The surface this binder covers is built around a helix of the target, where an exposed tyrosine lies near a leucine and an arginine, just beyond a glycine-rich loop. The target is the methylated DNA–protein cysteine S-methyltransferase-related PWHR motif protein from Geotalea, and the binder is a helical minibinder of 76 residues.

Target sequence: MKSPNNYSHIYSIVACIPNGRVATYGQIARLAGIPGGARLVGYALSVLADRSIPWHRVVNARGEISPRSGSVTAGDVQRLRLEEEGVQFDRQGRIVLSRYQWRQQHGARQIA

Starting binder sequence: SEEEYRRLVARLEQMIFDLSGGNPGASYPEEEIRDLLSRARAVAESPEALHRVSALRDFFASPEMKALDELDALQQ

In silico complex, binder last:
Amino acid sequence: MKSPNNYSHIYSIVACIPNGRVATYGQIARLAGIPGGARLVGYALSVLADRSIPWHRVVNARGEISPRSGSVTAGDVQRLRLEEEGVQFDRQGRIVLSRYQWRQQHGARQIA
Amino acid sequence: SEEEYRRLVARLEQMIFDLSGGNPGASYPEEEIRDLLSRARAVAESPEALHRVSALRDFFASPEMKALDELDALQQ
């Protein structure tokens, strides 16, 4: 199995998302060096064992929290944690990415 | 067996990688995916293995994948 190093890298990047900010699955994939790997990031987060990793800060490209795990409870936890961090959801249940998306600095910080 | 579990999971994870942009032209028969998932579930023993098989099943059962499969079936 080749994926442990890729998943570990994904998790380390997710751990860098600041409180009160979100990142998209595609953004995490690009930072991890696997452009186009947004669905793989989703899978990696679904098998995440270390709950201290801020998986709740990862959202889809539309700013939606996805019930990809098939659990309504997981979506409720994600929303609650984001709201506790000051992230607001609009009337359609979306996060305004222009306001909340994590913005990495350019230059030497290509990978978190 | 543990070796069979690892082989089946590795195959499924490669499919996830391919379908997630690693190979843009990749396509896999739904029946093959279901067979691999069933076989992986049958040999999964540890709590971690059972959870991983569940996550694999959830990935392939996503609404986006189901909608694409339905459109593909209508075109056949």
């Amino acid at each position: 199995m080749k994926s442990p190093n890729n998943y570990s890298h994904i998790y380390s990047i997710v751990a860098c998302i600041p409180n009160g900010r979100v990142a998209t699955y595609g953004q995490i994939a690009r930072l991890a060096g696997i452009p186009g790997g947004a669905r793989l990031v989703g899978y990696a987060l679904s098998v995440l064992a270390d709950r201290s990793i801020p998986w709740h800060r990862v959202v889809n490209a539309r700013g939606e929290i996805s019930p990809r795990s098939g659990s309504v409870t997981a979506g409720d936890v994600q929303r609650l944690r984001l709201e506790e961090e000051g992230v607001q959801f609009d009337r359609q249940g979306r996060i305004v990415l222009s306001r909340y998306q994590w913005r990495q600095q350019h230059g030497a910080r290509q990978i978190a | 067996s543990e070796e069979e579990y690892r082989r089946l999971v590795a195959r499924l994870e490669q499919m996830i990688f391919d379908l997630s942009g690693g190979n843009p032209g990749a396509s896999y028969p739904e029946e093959e995916i279901r067979d691999l998932l069933s076989r992986a579930r049958a040999v999964a023993e540890s709590p971690e293995a059972l959870h991983r098989v569940s996550a694999l099943r959830d990935f392939f059962a996503s609404p986006e994948m189901k909608a694409l499969d339905e459109l593909d079936a209508l075109q056949q």

All structures and binding effects described here are computed, and none has been tested by experiment. Every mutation is in the binder, and each mutant is compared with the baseline, the best design so far.

## Mutant 1: E13V+A55L

Binder Glu13 in helix 1 and Ala55 in helix 3 both rest against target Tyr43, and the glutamate also hydrogen-bonds to it. Here E13V+A55L sharply lowers predicted binding. No reliable binding mode emerges, perhaps because valine cannot keep the hydrogen bond or because leucine crowds the ring.

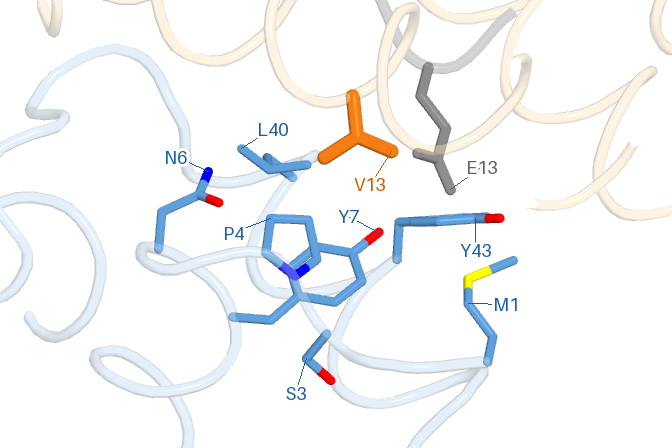
E13V is shown with the old side chain in gray, the new one in orange, and target residues including Tyr7, Leu40 and Tyr43 in blue. These views use one predicted model apiece and draw its polar contacts as dashes; a bond that most other predictions lack is treated as absent in the text.

## Mutant 2: F17I+A55R

Binder Phe17 in helix 1 grazes target Ile34 and Leu40, while Ala55 meets target Tyr43. Swapping in F17I+A55R is predicted to leave a much weaker binder. The model cannot place it with confidence. A long, charged arginine may fit poorly where a methyl group sat, though losing the phenyl ring could also matter.

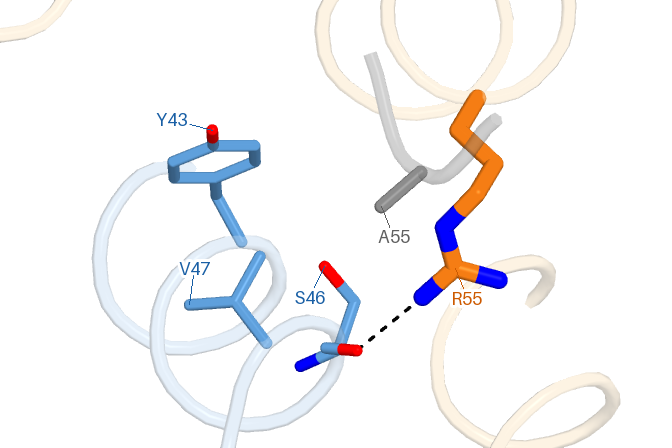
A55R is shown beside target Tyr43, Ser46 and Val47.

## Mutant 3: E13S+F59M

This mutant changes Glu13, the partner of target Tyr43, and Phe59 in helix 3, which lies against target Arg39. Note that E13S+F59M is expected to weaken the complex greatly. Its geometry becomes uncertain. Serine may be too short to reach the tyrosine, and methionine offers the arginine no flat aromatic face.

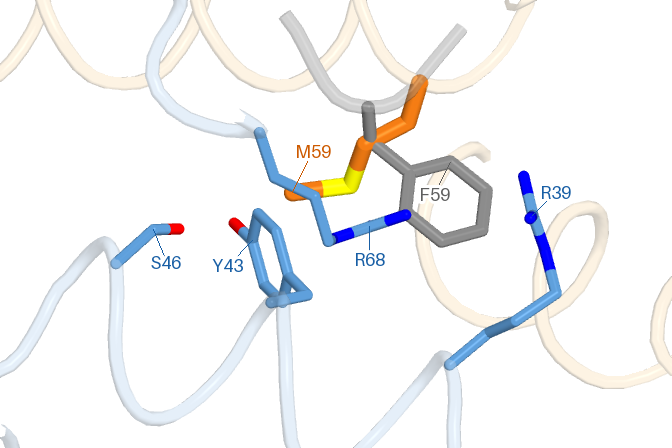
F59M is overlaid on the baseline pose near target Arg39, Tyr43 and Ser46.

## Mutant 4: A55P+L56A

Binder Ala55 and Leu56, neighbors in helix 3, both contact target Tyr43. Here A55P+L56A lowers computed binding severely, and no dependable arrangement is found. Proline may distort the helix, while alanine removes much of the nonpolar surface that leucine presents to the ring.

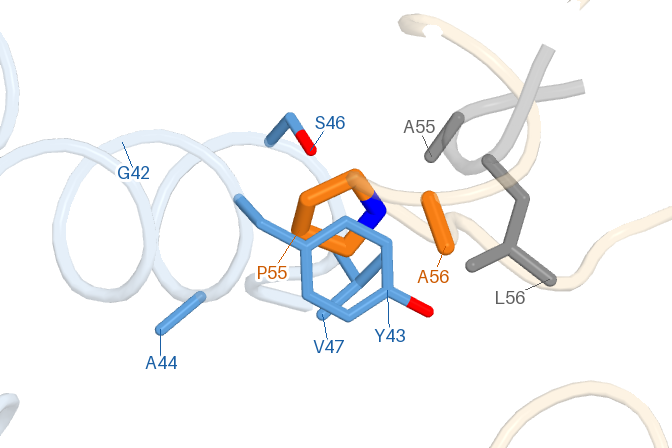
A55P+L56A is overlaid on the baseline pose by target Tyr43, Ser46 and Val47.

## Mutant 5: E13V+L19I

In binder helix 1, Glu13 hydrogen-bonds to target Tyr43, and Leu19 only brushes target Arg39. Swapping in E13V+L19I gives a far weaker binder in the model, with no settled position on the target. Since valine at position 13 accompanies a large loss with different partners, the missing glutamate is a reasonable suspect.

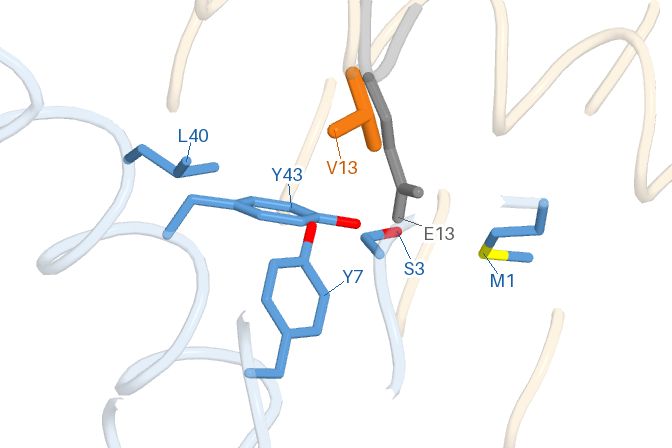
E13V is overlaid on the baseline pose near target Tyr7, Leu40 and Tyr43.

## Mutant 6: E13D+G21A

Glu13, on target Tyr43, now changes along with Gly21, a binder loop residue that skims target Gly36. E13D+G21A is expected to weaken the complex, and its contacts cannot be assigned reliably. Aspartate keeps the charge but is one methylene shorter, so reach may matter. Alanine could also strain the loop.

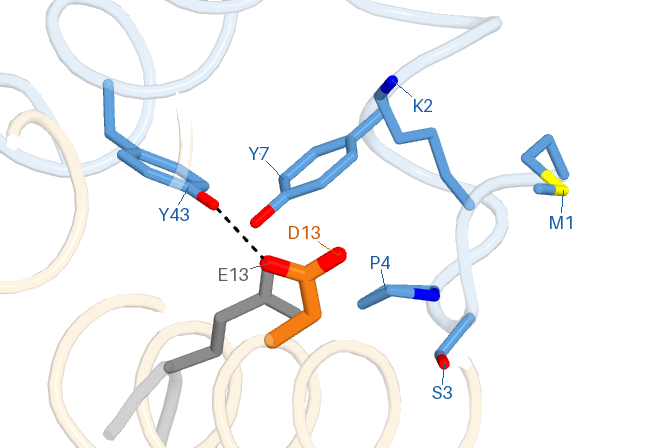
E13D is shown with target Pro4, Tyr7 and Tyr43.

## Mutant 7: I16A+L50R

Binder Ile16 in helix 1 presses on target Leu40 and Tyr43, whereas Leu50 in helix 3 has no lasting contact with the target. Here I16A+L50R greatly raises predicted binding, and this mutant replaces the starting design as the baseline.

The binder shifts: its Ala16 only grazes target Leu40, and its Phe59 now packs against that leucine. Arg50 makes no persistent contact. A smaller residue at position 16 may let the helices seat better, but the effects of the two mutations cannot be separated.

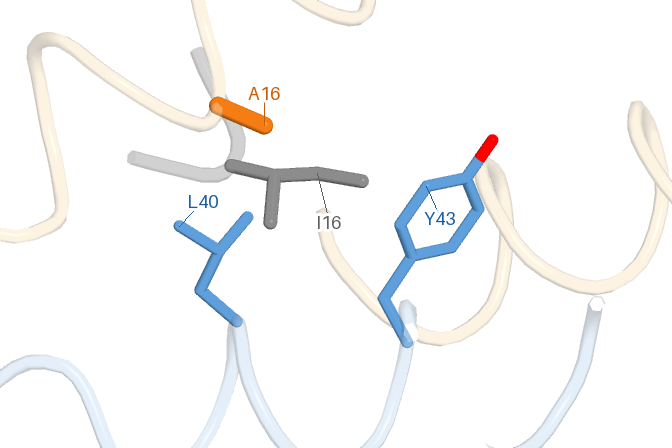
I16A is shown beside target Leu40 and Tyr43.

## Mutant 8: A55S+L56N

Binder Ala55 and Leu56 still lie against target Tyr43. Swapping in A55S+L56N is predicted to make the binder much weaker. No convincing docked structure remains. Polar side chains pay a price for leaving water, and the face of an aromatic ring probably offers little in return.

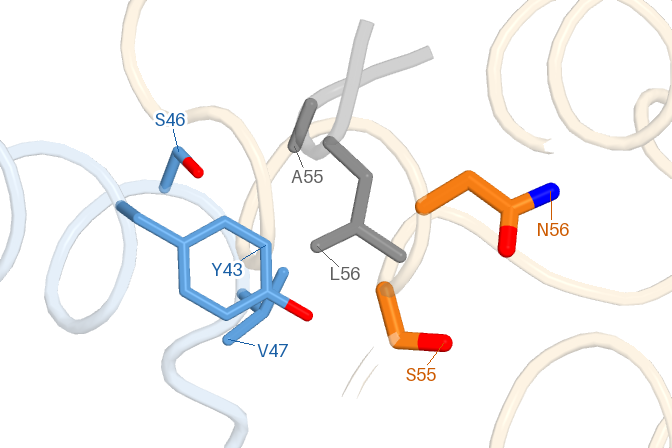
A55S+L56N is overlaid on the baseline pose near target Tyr43, Ser46 and Val47.

## Mutant 9: F60V+K66T

Neither Phe60 in binder helix 3 nor Lys66 in helix 4 touches the target consistently. Note that F60V+K66T is expected to leave the strength of the complex about unchanged, so the baseline stays.

The new side chains also lack lasting contacts, but the binder moves. Its Glu13 gains a backbone hydrogen bond with target Tyr7, its Phe17 trades target Pro4 for Asn6 and Leu40, and its His51 loses a hydrogen bond to the backbone of target Ser46. These changes may roughly cancel.

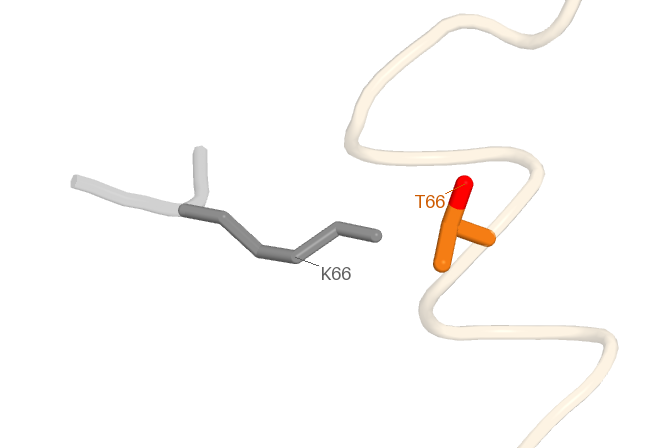
K66T is shown with the old binder overlaid on the new pose and no target residue near enough to draw.

## Mutant 10: F60P+Q75S

Binder Phe60 has no regular target partner, while Gln75 in helix 4 rests on target Ala61. Here F60P+Q75S lowers modeled binding steeply and leaves the binder's placement in doubt. Valine was tolerated at position 60, so disruption of helix 3 by proline is plausible, although shortening Gln75 may contribute.

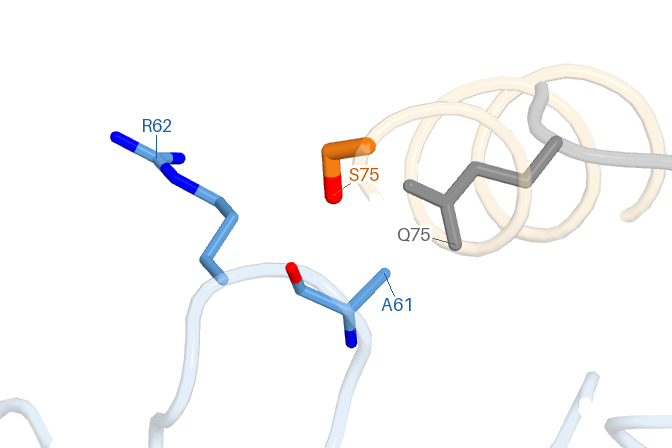
Q75S is overlaid on the baseline pose beside target Ala61 and Arg62.

## Mutant 11: S20N+D58N

Binder Ser20 in helix 1 touches target Leu40, and Asp58 in helix 3 has no stable contact. Swapping in S20N+D58N is predicted to leave a weaker binder.

Asn20 keeps the leucine contact, and Asn58 brushes target Arg39. The binder shifts, its Glu13 and Phe17 changing contacts as in mutant 9, and its Arg52 loses a hydrogen bond to target Tyr43. That loss may account for some of the decline.

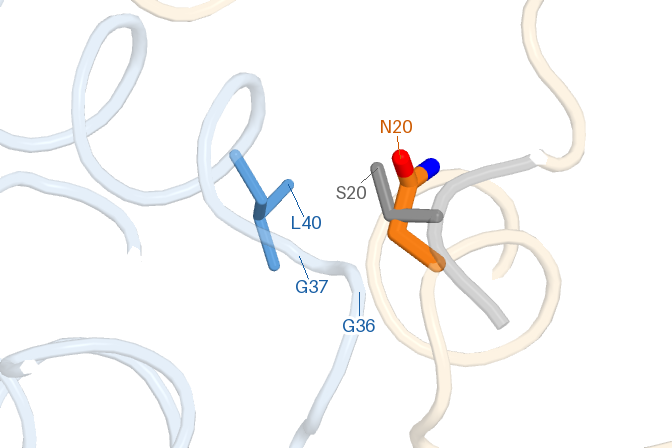
S20N is shown near target Gly36, Gly37 and Leu40.

## Mutant 12: L56E+F60V

In binder helix 3, Leu56 leans on target Tyr43, while Phe60 lacks a consistent contact. L56E+F60V is expected to weaken the complex greatly, and no clear binding mode survives. Because F60V was tolerated in mutant 9, the likelier cause is a carboxylate placed where leucine covered the ring.

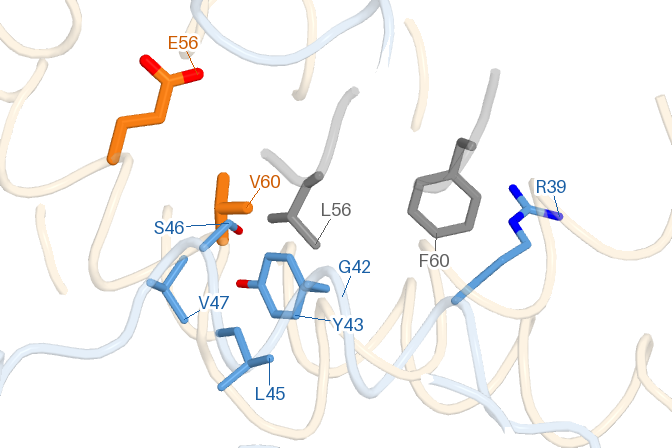
L56E+F60V is overlaid on the baseline pose near target Arg39, Tyr43 and Val47.

## Mutant 13: A61F+E64R

Binder Ala61 in helix 3 and Glu64 in helix 4 make no sustained contact with the target. Here A61F+E64R greatly raises computed binding, and both mutations join I16A+L50R in the baseline.

Arg64 reaches target Pro67, while Phe61 has no steady partner. Further along helix 4, binder Met65 gains contact with target Tyr43, and binder Leu68 with target Ala38 and Arg39. The pair may help settle this helix onto the target, though neither mutation can be credited alone.

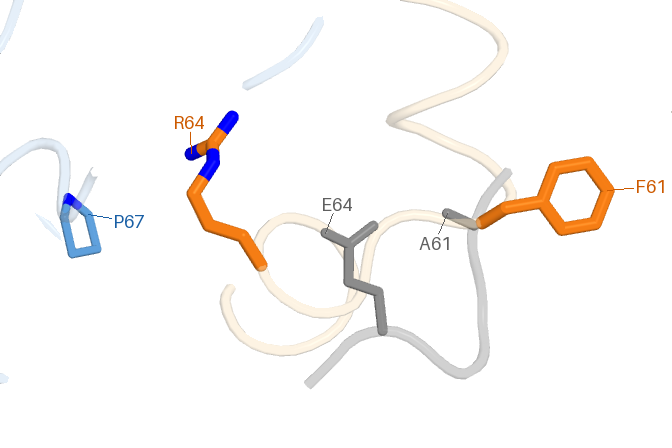
A61F+E64R is shown with target Pro67, the old binder overlaid on the new pose.

## Mutant 14: E13A+D69E

Binder Glu13 touches target Tyr7 and Tyr43, hydrogen-bonding to the latter. Binder Asp69 in helix 4 forms a salt bridge with target Arg39 and hydrogen-bonds to the backbone of target Ala38 and Arg39. Swapping in E13A+D69E is predicted to leave a far weaker binder, whose position is unresolved. Alanine deletes a carboxylate, and the longer Glu69 may overshoot a site that suits aspartate.

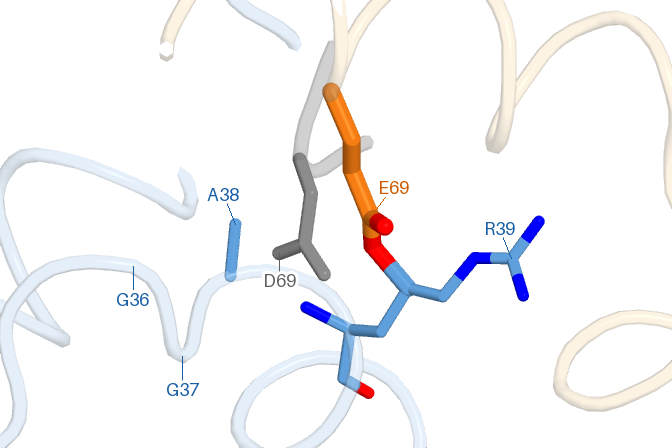
D69E is shown beside target Gly37, Ala38 and Arg39.

## Mutant 15: M65W+L71A

In binder helix 4, Met65 lies across target Arg39, Gly42 and Tyr43, and Leu71 meets target Asn60 and Arg62. Note that M65W+L71A is expected to weaken the complex.

Trp65 keeps the methionine's partners and adds target Ser46, but Ala71 only skims target Ala61 and Arg62. Binder Leu68 loses target Ala38 and Arg39, and binder Asp69 loses its hydrogen bond to that alanine's backbone. The bulky indole may lift the helix, or trimming Leu71 may loosen it.

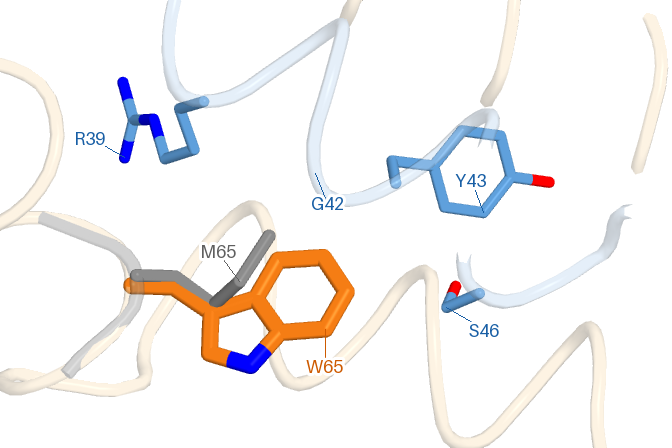
M65W is shown against target Arg39, Gly42, Tyr43 and Ser46.

## Mutant 16: E13L+M65D

Binder Glu13 and Met65 both contact target Tyr43, with target Tyr7 also touching the first, and target Arg39 and Gly42 the second. Here E13L+M65D sharply lowers predicted binding, leaving no trustworthy structure of the complex. Leucine cannot supply the glutamate's hydrogen bond, and a short, charged aspartate probably cannot reproduce methionine's packing.

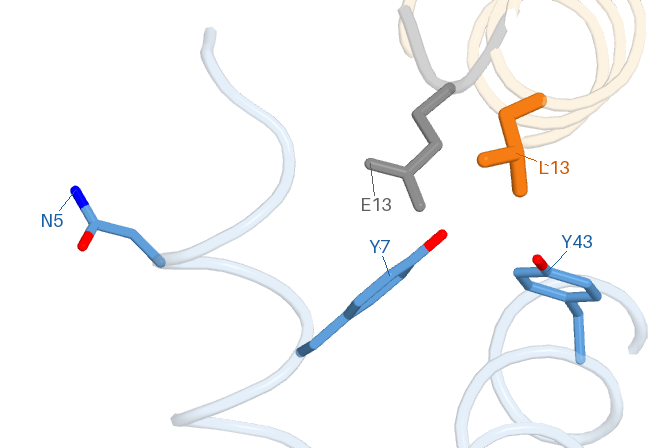
E13L is shown with target Asn5, Tyr7 and Tyr43.

## Mutant 17: R52N+M65L

Binder Arg52 in helix 3 hydrogen-bonds to target Tyr43 and touches target Val47, while binder Met65 spans target Arg39, Gly42 and Tyr43. Swapping in R52N+M65L yields a weaker binder in the model. Asn52 retains only the valine contact and Leu65 only the arginine contact. Both shorter side chains lose the tyrosine, which likely explains the drop.

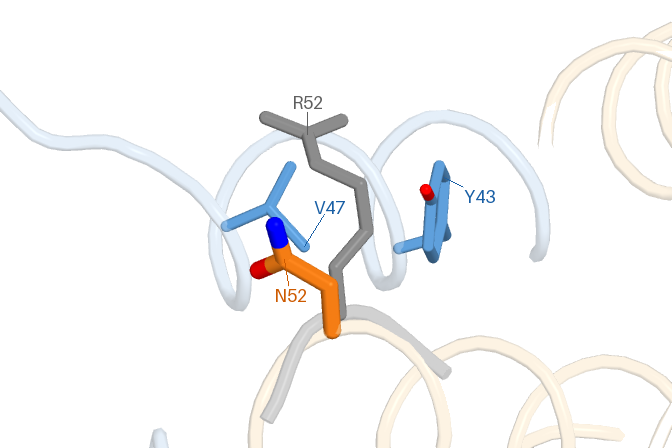
R52N is shown beside target Tyr43 and Val47.

## Mutant 18: A10V+F17V

In binder helix 1, Ala10 has no persistent contact, and Phe17 lightly touches target Pro4, Ile34 and Leu40. A10V+F17V is expected to leave the complex about as stable as before, and it is not carried forward. Val10 finds no regular partner, Val17 grazes target Leu40, and binder Arg64 picks up target Ser66. Both mutated positions appear peripheral in this baseline.

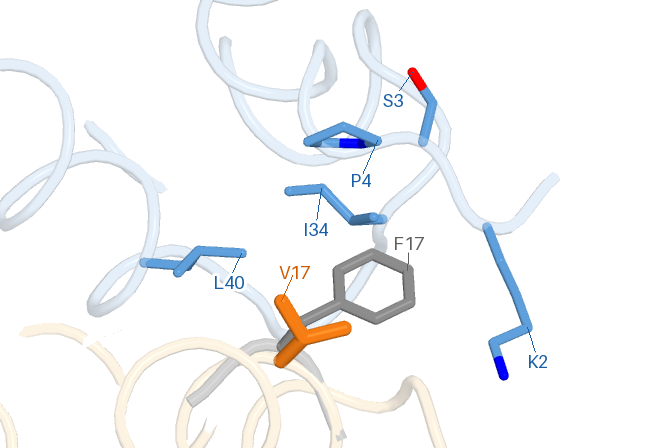
F17V is shown near target Pro4, Ile34 and Leu40.

## Mutant 19: L56Y+D72N

Binder Leu56 sits against target Tyr43, and Asp72 in helix 4 touches target Gly26 and forms a salt bridge with target Arg30. Here L56Y+D72N greatly lowers predicted binding, and the binder cannot be placed reliably. Tyrosine may be too large for position 56, and neutral asparagine gives up the charge pairing.

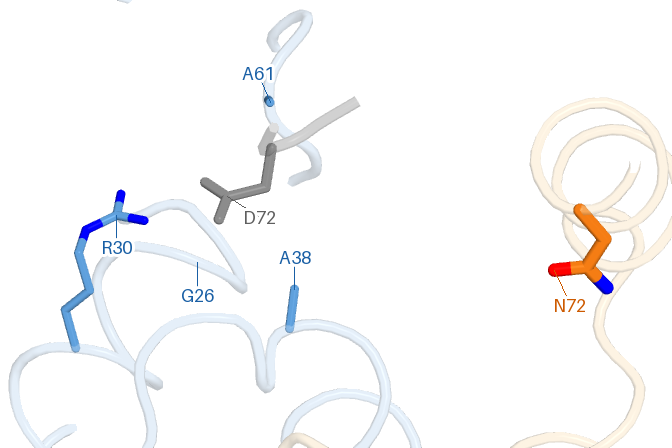
D72N is overlaid on the baseline pose near target Gly26, Arg30, Ala38 and Ala61.

## The design and its interface

The best design carries I16A+L50R+A61F+E64R. It is predicted to bind far better than the starting design, and its interface is modeled with confidence.

Final binder sequence: SEEEYRRLVARLEQMAFDLSGGNPGASYPEEEIRDLLSRARAVAESPEARHRVSALRDFFFSPRMKALDELDALQQ

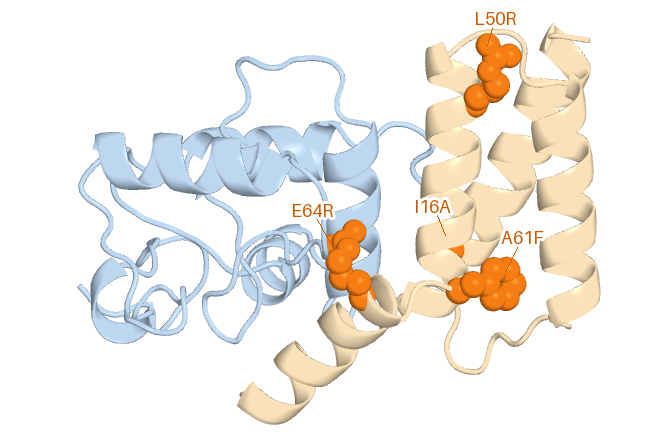
The whole final complex is shown with the target in pale blue, the binder in pale orange and the side chains that differ from the start as orange spheres.

Because the mutations came in pairs, preferences at single positions are inferences. Above all, the predictions favor surrounding target Tyr43. The binder does this with long hydrogen-bonding side chains at Glu13 and Arg52, a small nonpolar Ala55, a medium-sized Leu56 and a flexible, unbranched Met65. Near target Leu40, the favored binder has small residues at positions 16 and 20 and an aromatic Phe59 that also covers target Arg39. Binder His51 adds a hydrogen bond to the backbone of target Ser46.

The predictions also favor a closely seated helix 4. Its acidic Asp69 and Asp72 pair with target Arg39 and Arg30, respectively, its Leu68 and Leu71 provide nonpolar packing, and its Arg64, introduced with Phe61, reaches target Pro67. They argue against proline in helix 3, polar or bulky replacements at binder positions 55 and 56, shorter or bulkier residues at 65, and altering the length or charge of the acids at 13, 69 and 72.